The target is bacterial D,D-heptose 1,7-bisphosphate phosphatase.

Target sequence: MRPAVFLDRDGTLIELVHHLTDPADVALIPGAAGAVRRLRAAGFPVAVVTNQSVIGRGRLDAAGLARVHDEMNRQLAAEGAAIDALYFCPRVPTQKDPTVIEDPMRKPGPGMLLQAARELGLDLARSFMVGDTVSDMLAGRNAGTRTILVRTGYGAGFGHDRDCFDHDAADLAEAARTILNGREPCAS

Starting minibinder: MRLQIIIIEVDLSDAETQAEIIERLRERSEELRRRIEEVRRDPEVRRVRWGSLDSDDPSRLVAVIEYR

Backbone model:
């Protein structure tokens, strides 16, 4: 089984837009495509795991989300990058306490990471979850990954103390450099 | 090990721009940071993870505090 890198979508891979529904609003964060390319070239599968309550709220349907992701993938491909998989959860949360896992498939629940591990043959203990929110950090913890907070998106200005996270980084590009400098290469 | 959760609700109901959202989040995140500083004075606190709860619901800032 291989170590992987799991990415949040909004505020980590693409610029944060509140309840994004329009493909025209998709913009990669600078350096993100290069980071994905380098991680995959080093043998890390890259999977996106994203909460998309806009679907459960009725503001976007599955076809609309697919068009958003088509545009994201087009922008990645224009820079020579691609992701290996994408998982999303359409649920609208009703629980306010992030330690209560209402739906294991919605972050901070680990379900999307566990599903990716089954489908792609991943070693979660050697894997990384990279994101800009507390739900990302807890989802990684709940799945048994290492965690990296990026300070893009909502991560800007939070968590200055490294003890608050396993690692932090200014952006996905720096997170990728951290992973690759301390990486465990794919043995097979 | 024991967990404590701090939640700060941010009123975004009448925010019309991303800049308004970011500014309200910044103001309330400073409040959360100050509460975390108080919490860290307790020697039983092992770790604090904090920030926006979730990208698709920015109205909540949270801290998850782990105790020994």
């Amino acid at each position: 089984m291989r170590p992987a890198v799991f990415l949040d979508r909004d505020g980590t891979l693409i610029e944060l837009v509140h309840h994004l529904t329009d493909p025209a609003d998709v913009a990669l964060i600078p350096g993100a495509a290069g980071a994905v390319r380098r991680l995959r070239a080093a043998g890390f599968p890259v999977a996106v795991v994203t909460n998309q309550s806009v679907i459960g709220r009725g503001r976007l349907d599955a076809a609309g989300l697919a068009r958003v992701h088509d545009e994201m993938n087009r922008q990645l491909a224009a820079e020579g990058a691609a992701i290996d998989a994408l998982y999303f959860c359409p649920r609208v949360p009703t629980q306010k306490d992030p330690t209560v896992i209402e739906d294991p498939m919605r972050k901070p629940g680990p379900g999307m990471l566990l599903q990716a591990a089954r489908e792609l043959g991943l070693d979660l203990a050697r894997s990384f979850m990279v994101g800009d929110t507390v739900s990302d950090m807890l989802a990684g913890r709940n799945a048994g990954t290492r965690t990296i907070l990026v300070r893009t998106g909502y991560g800007a200005g939070f968590g200055h103390d490294r003890d608050c996270f396993d690692h932090d980084a200014a952006d996905l590009a720096e997170a990728a450099r951290t992973i690759l400098n301390g990486r465990e290469p794919c043995a097979s | 090990m024991r967990l404590q959760i701090i939640i700060i609700e941010v009123d975004l109901s009448d925010a019309e721009t991303q800049a308004e959202i970011i500014e309200r989040l910044r103001e309330r995140s400073e409040e959360l940071r100050r509460r975390i500083e108080e919490v860290r004075r307790d020697p039983e606190v092992r770790r604090v993870r904090w920030g926006s709860l979730d990208s698709d619901d920015p109205s909540r800032l949270v801290a998850v505090i782990e105790y020994r």

However plausible they look, all structures and binding effects here were computed, not measured.

## Leu61 to phenylalanine

In silico, phenylalanine in place of Leu61 lowered affinity sharply. The leucine, on the binder's third strand, had rested against the target's Phe158. The larger ring may not have fitted, but the variant could not be placed reliably on the target, so its contacts offered no explanation. The starting design remained the parent.

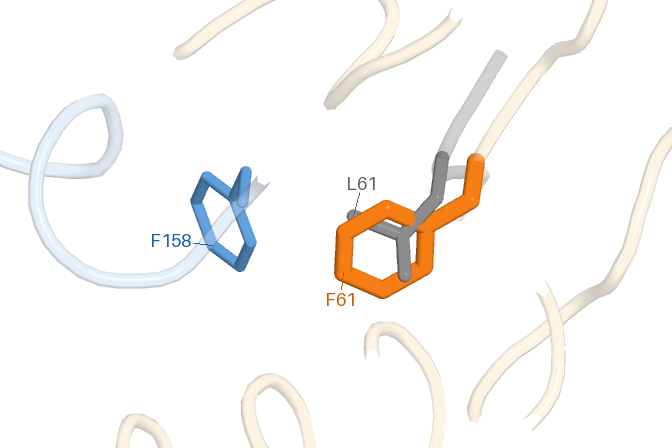
Phenylalanine (orange) in place of Leu61 (gray), with the target's Phe158 in blue. These views use one predicted model apiece and draw its polar contacts as dashes; the text follows the consensus of the predictions, so the two can differ.

## Arg60 to threonine

Threonine in place of Arg60 was predicted to make a far better binder. On the third strand, arginine had lain against the target's Lys96 and hydrogen-bonded to the backbone of neighboring Gln95. Threonine kept the packing and hydrogen-bonded to Lys96 itself, while new contacts formed elsewhere, including binder Asp54 against target Asn51. A small neutral hydroxyl probably suited the lysine better than another positive charge had. This variant became the parent.

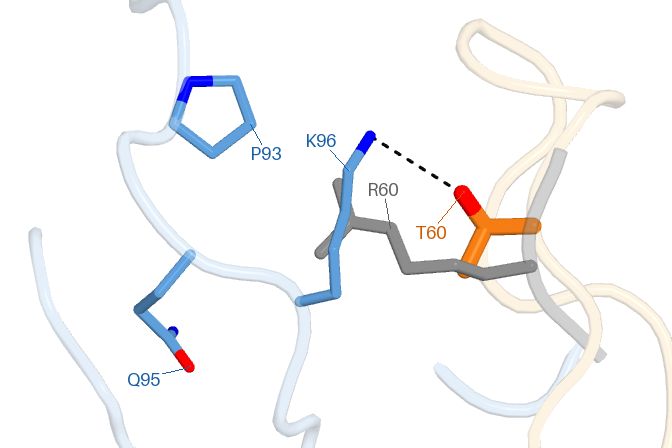
Threonine in place of Arg60, with the target's Pro93, Gln95 and Lys96.

## Arg49 to leucine

With leucine in place of Arg49, the binder was expected to hold more strongly than the parent. This second-strand arginine had packed against the target's Val134, Leu138 and Cys164, close to the like charge of its Arg141. Leucine gave up a hydrogen bond to the Cys164 backbone but kept the packing and extended it to target Met137. The gain plausibly came from matching a hydrophobic patch while relieving repulsion. The edit was carried forward.

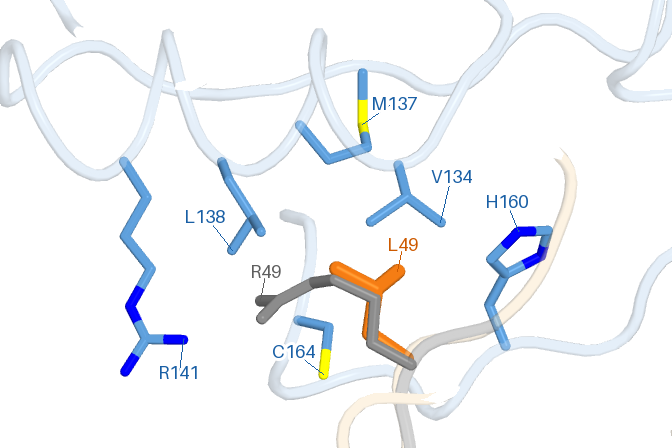
Leucine in place of Arg49, with the target's Val134, Met137, Leu138, Arg141 and Cys164.

## Ser55 to threonine

The modeled complex suggested that threonine in place of Ser55 left binding about the same. The loop serine had hydrogen-bonded to the target's Asp8, Asp132 and the backbone of Asp10. Threonine instead nestled against target Asp10, Leu16, Thr133 and Tyr154, so packing may have made up for the lost polar bonds. The parent kept serine.

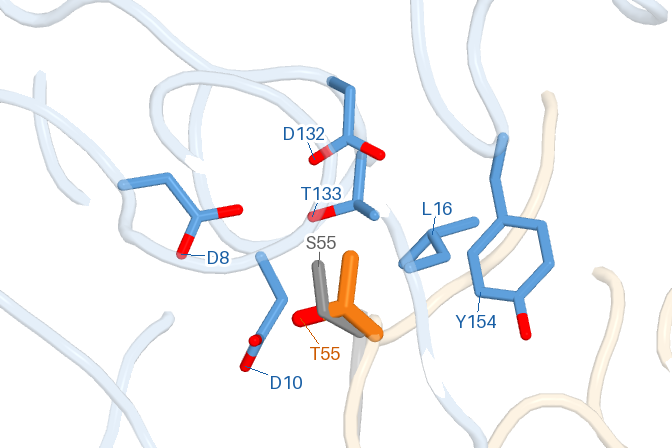
Threonine in place of Ser55, with the target's Asp8, Asp10, Leu16, Asp132, Thr133 and Tyr154.

## Ile21 to methionine

For methionine in place of Ile21, predicted binding held steady. The isoleucine, on the binder's helix, had only grazed the target's His18, and methionine found no lasting partner. Binder Leu61 also lost touch with target Phe158, at no evident cost. The edit was not retained.

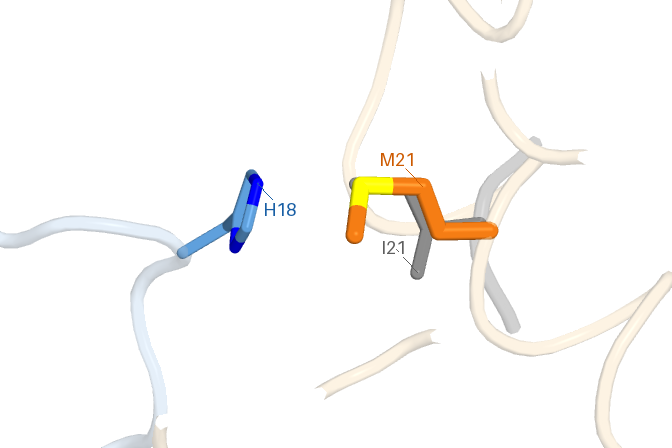
Methionine in place of Ile21, with the target's His18.

## Ile21 to histidine

Histidine in place of Ile21 did little to computed affinity. Its ring settled against the target's His18 more fully than isoleucine had. Other contacts shifted, with binder Arg40 trading its salt bridge from target Asp161 to Asp163, but no net benefit emerged and isoleucine stayed.

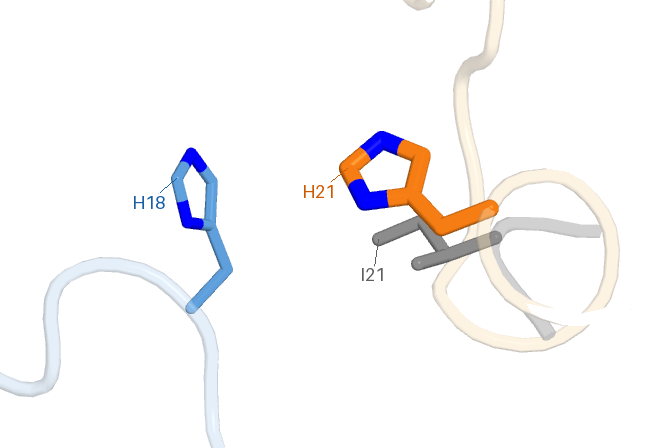
Histidine in place of Ile21, with the target's His18.

## Leu3 to arginine

Arginine in place of Leu3 was, by prediction, probably neutral. Both side chains reached from the first strand to the target's Thr99, a contact that seemed indifferent to the added charge. The parent was unchanged.

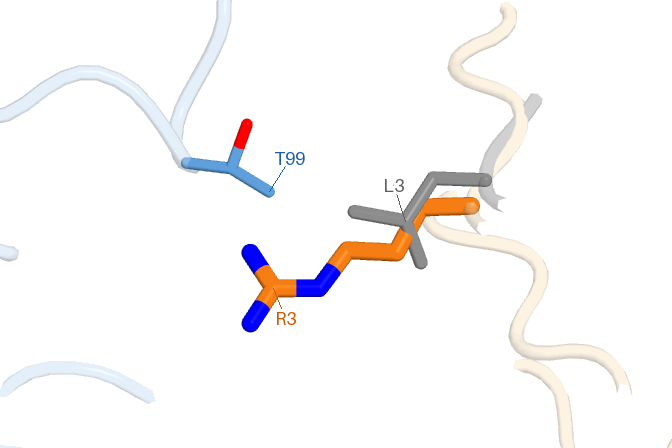
Arginine in place of Leu3, with the target's Thr99.

## Trp50 to leucine

With leucine in place of Trp50, the variant was expected to bind about as strongly as the parent. The second-strand tryptophan had covered the target's Phe158 and Gly159, hydrogen-bonding to the Gly159 backbone and, through its own backbone, to target His160. Leucine lost those bonds but still met Phe158 and also touched target Asp163. The large ring appeared dispensable, though the edit was not kept.

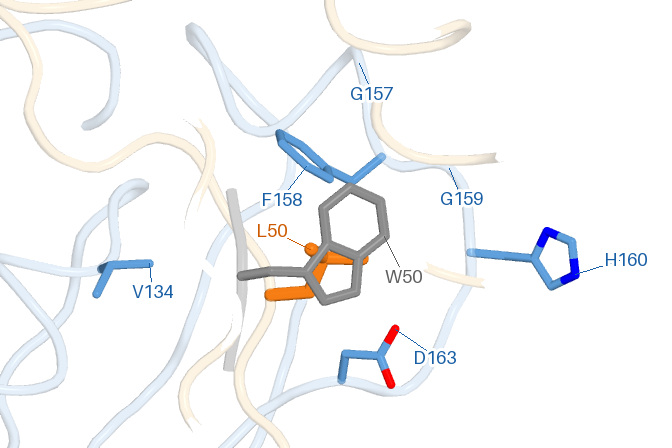
Leucine in place of Trp50, with the target's Phe158, Gly159, His160 and Asp163.

## Trp50 to serine

Modeling suggested that serine in place of Trp50 made little difference to binding. Serine only brushed the target's Val134 and Phe158, giving up the tryptophan's packing. New contacts may have compensated: binder Arg40 and the Val48 backbone engaged target Asp163, and binder Arg47 met target Phe165. Tryptophan stayed.

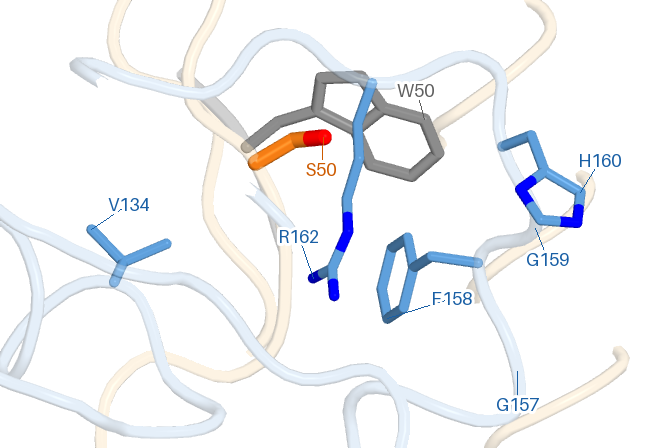
Serine in place of Trp50, with the target's Val134, Phe158, Gly159 and His160.

## Trp50 to phenylalanine

The computed verdict on phenylalanine in place of Trp50 was essentially unchanged binding. The new ring kept contact with the target's Phe158, while the remaining packing and the backbone hydrogen bond moved to target Arg162. Since aromatic, aliphatic and small polar residues fared alike, this target loop seemed able to accommodate several arrangements. The parent was retained.

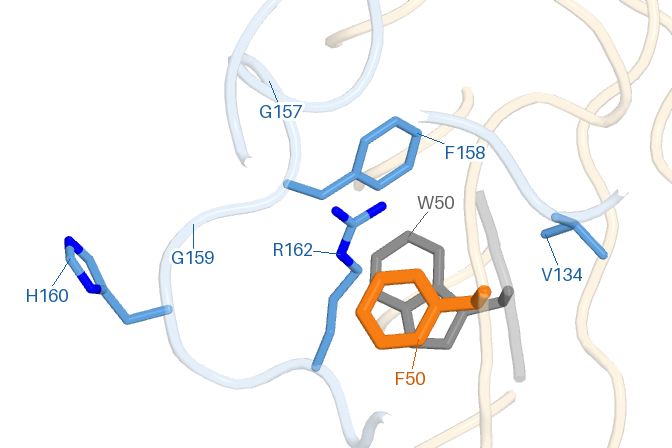
Phenylalanine in place of Trp50, with the target's Phe158, Gly159, His160 and Arg162.

## Ser52 to valine

In silico, valine in place of Ser52 raised affinity greatly. On the second strand, serine had made a backbone-to-backbone hydrogen bond with the target's Val134 and leaned on its Tyr154. Valine preserved both and also reached target Phe158. Elsewhere, binder Gln18 picked up target Leu16 and His18, while binder Ser55 lost its bond to target Asp8. A branched, nonpolar residue likely filled the space by the aromatic rings better, and may have steadied the strand. This variant became the parent.

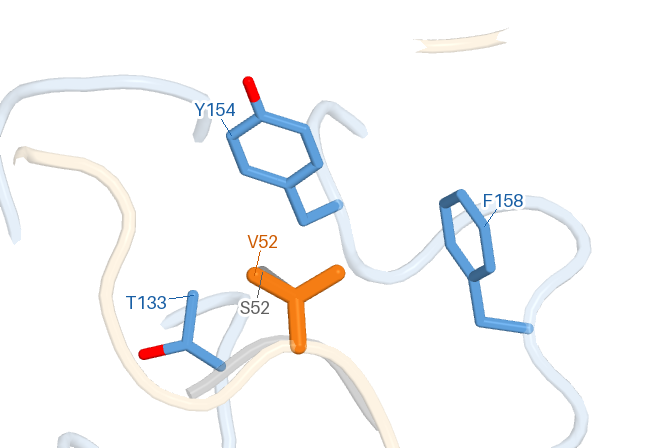
Valine in place of Ser52, with the target's Thr133, Tyr154 and Phe158.

## Ile21 to alanine

Alanine in place of Ile21 was predicted to be roughly neutral. In the new parent, isoleucine lay against the target's His18 and Tyr154, whereas alanine scarcely reached His18. Together with the methionine and histidine variants, this suggested that packing here contributed little. The edit was dropped.

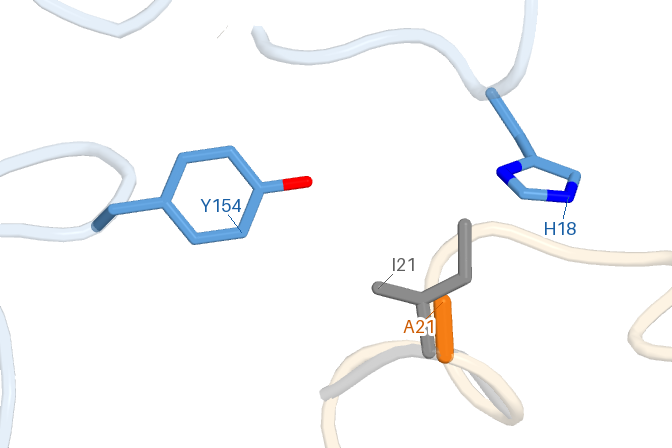
Alanine in place of Ile21, with the target's His18 and Tyr154.

## Asp54 to glutamate

With glutamate in place of Asp54, expected binding about matched the parent's. The loop aspartate had formed a salt bridge with the target's Arg106 and hydrogen bonds with its Asn51 and Ser135. The longer glutamate lost the hydrogen bonds but bridged to both Arg106 and Lys96 of the target, apparently an even trade. Aspartate stayed.

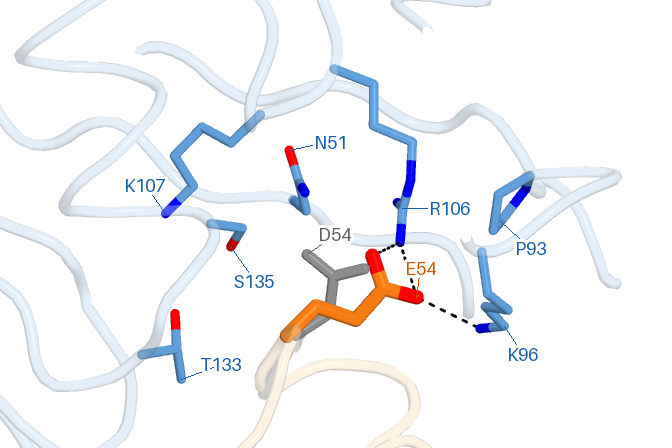
Glutamate in place of Asp54, with the target's Asn51, Lys96, Arg106 and Ser135.

## Val48 to isoleucine

The modeled complex suggested that isoleucine in place of Val48 neither tightened nor loosened binding appreciably. This second-strand valine had hydrogen-bonded through its backbone to the target's Asp161. Isoleucine merely skimmed target Asp161, Arg162 and Cys164, so its extra bulk seemed to find little to grip. It was not carried forward.

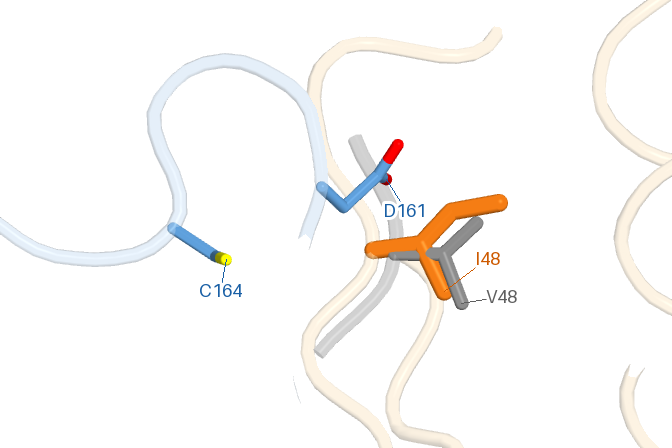
Isoleucine in place of Val48, with the target's Asp161 and Cys164.

## Arg40 to alanine

For alanine in place of Arg40, predicted binding stayed level. The helix lost its salt bridge to the target's Asp161, and alanine made no stable contact instead. Charge pairs open to water often contribute little, which may have been the case here. The parent kept arginine.

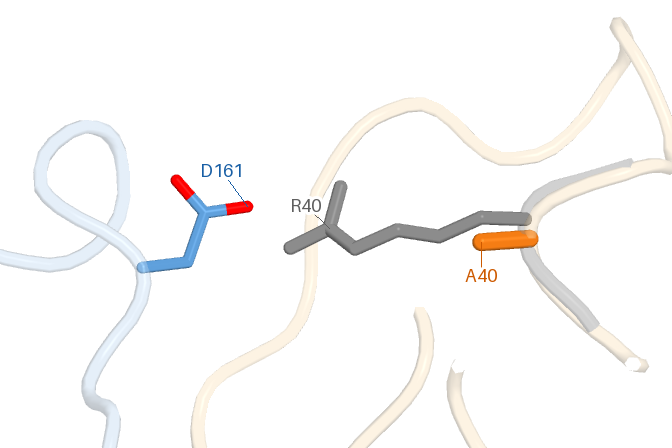
Alanine in place of Arg40, with the target's Asp161.

## What the predictions favored

The best design combined Leu49, Val52 and Thr60, and was predicted to bind far better than the start, with a confidently modeled interface.

Final sequence: MRLQIIIIEVDLSDAETQAEIIERLRERSEELRRRIEEVRRDPEVRRVLWGVLDSDDPSTLVAVIEYR

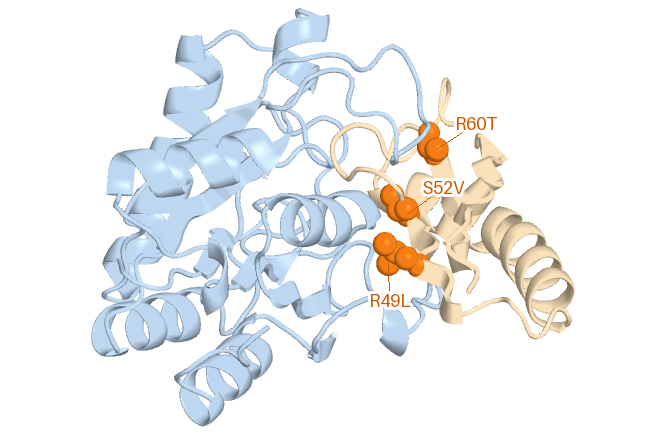
The final complex, with the target pale blue, the binder pale orange and side chains that differ from the start as orange spheres.

The predictions favored nonpolar side chains on the binder's second strand: leucine at 49 against the target's Val134, Met137, Leu138 and Cys164, and valine at 52 against its Tyr154 and Phe158. At binder position 60 they favored a small, neutral, polar residue beside target Lys96. The models also retained backbone bonds from binder Val52 and Leu53 to target Val134 and Ser135, and salt bridges from binder Asp54 and Asp56 to target Arg106, though no variant tested their removal.

Binder positions 3, 21, 40, 48, 50 and 55 tolerated the replacements tried, and 54 accepted either acid. The choices to avoid were arginine at 49 or 60, both near positive target residues, and phenylalanine in place of Leu61.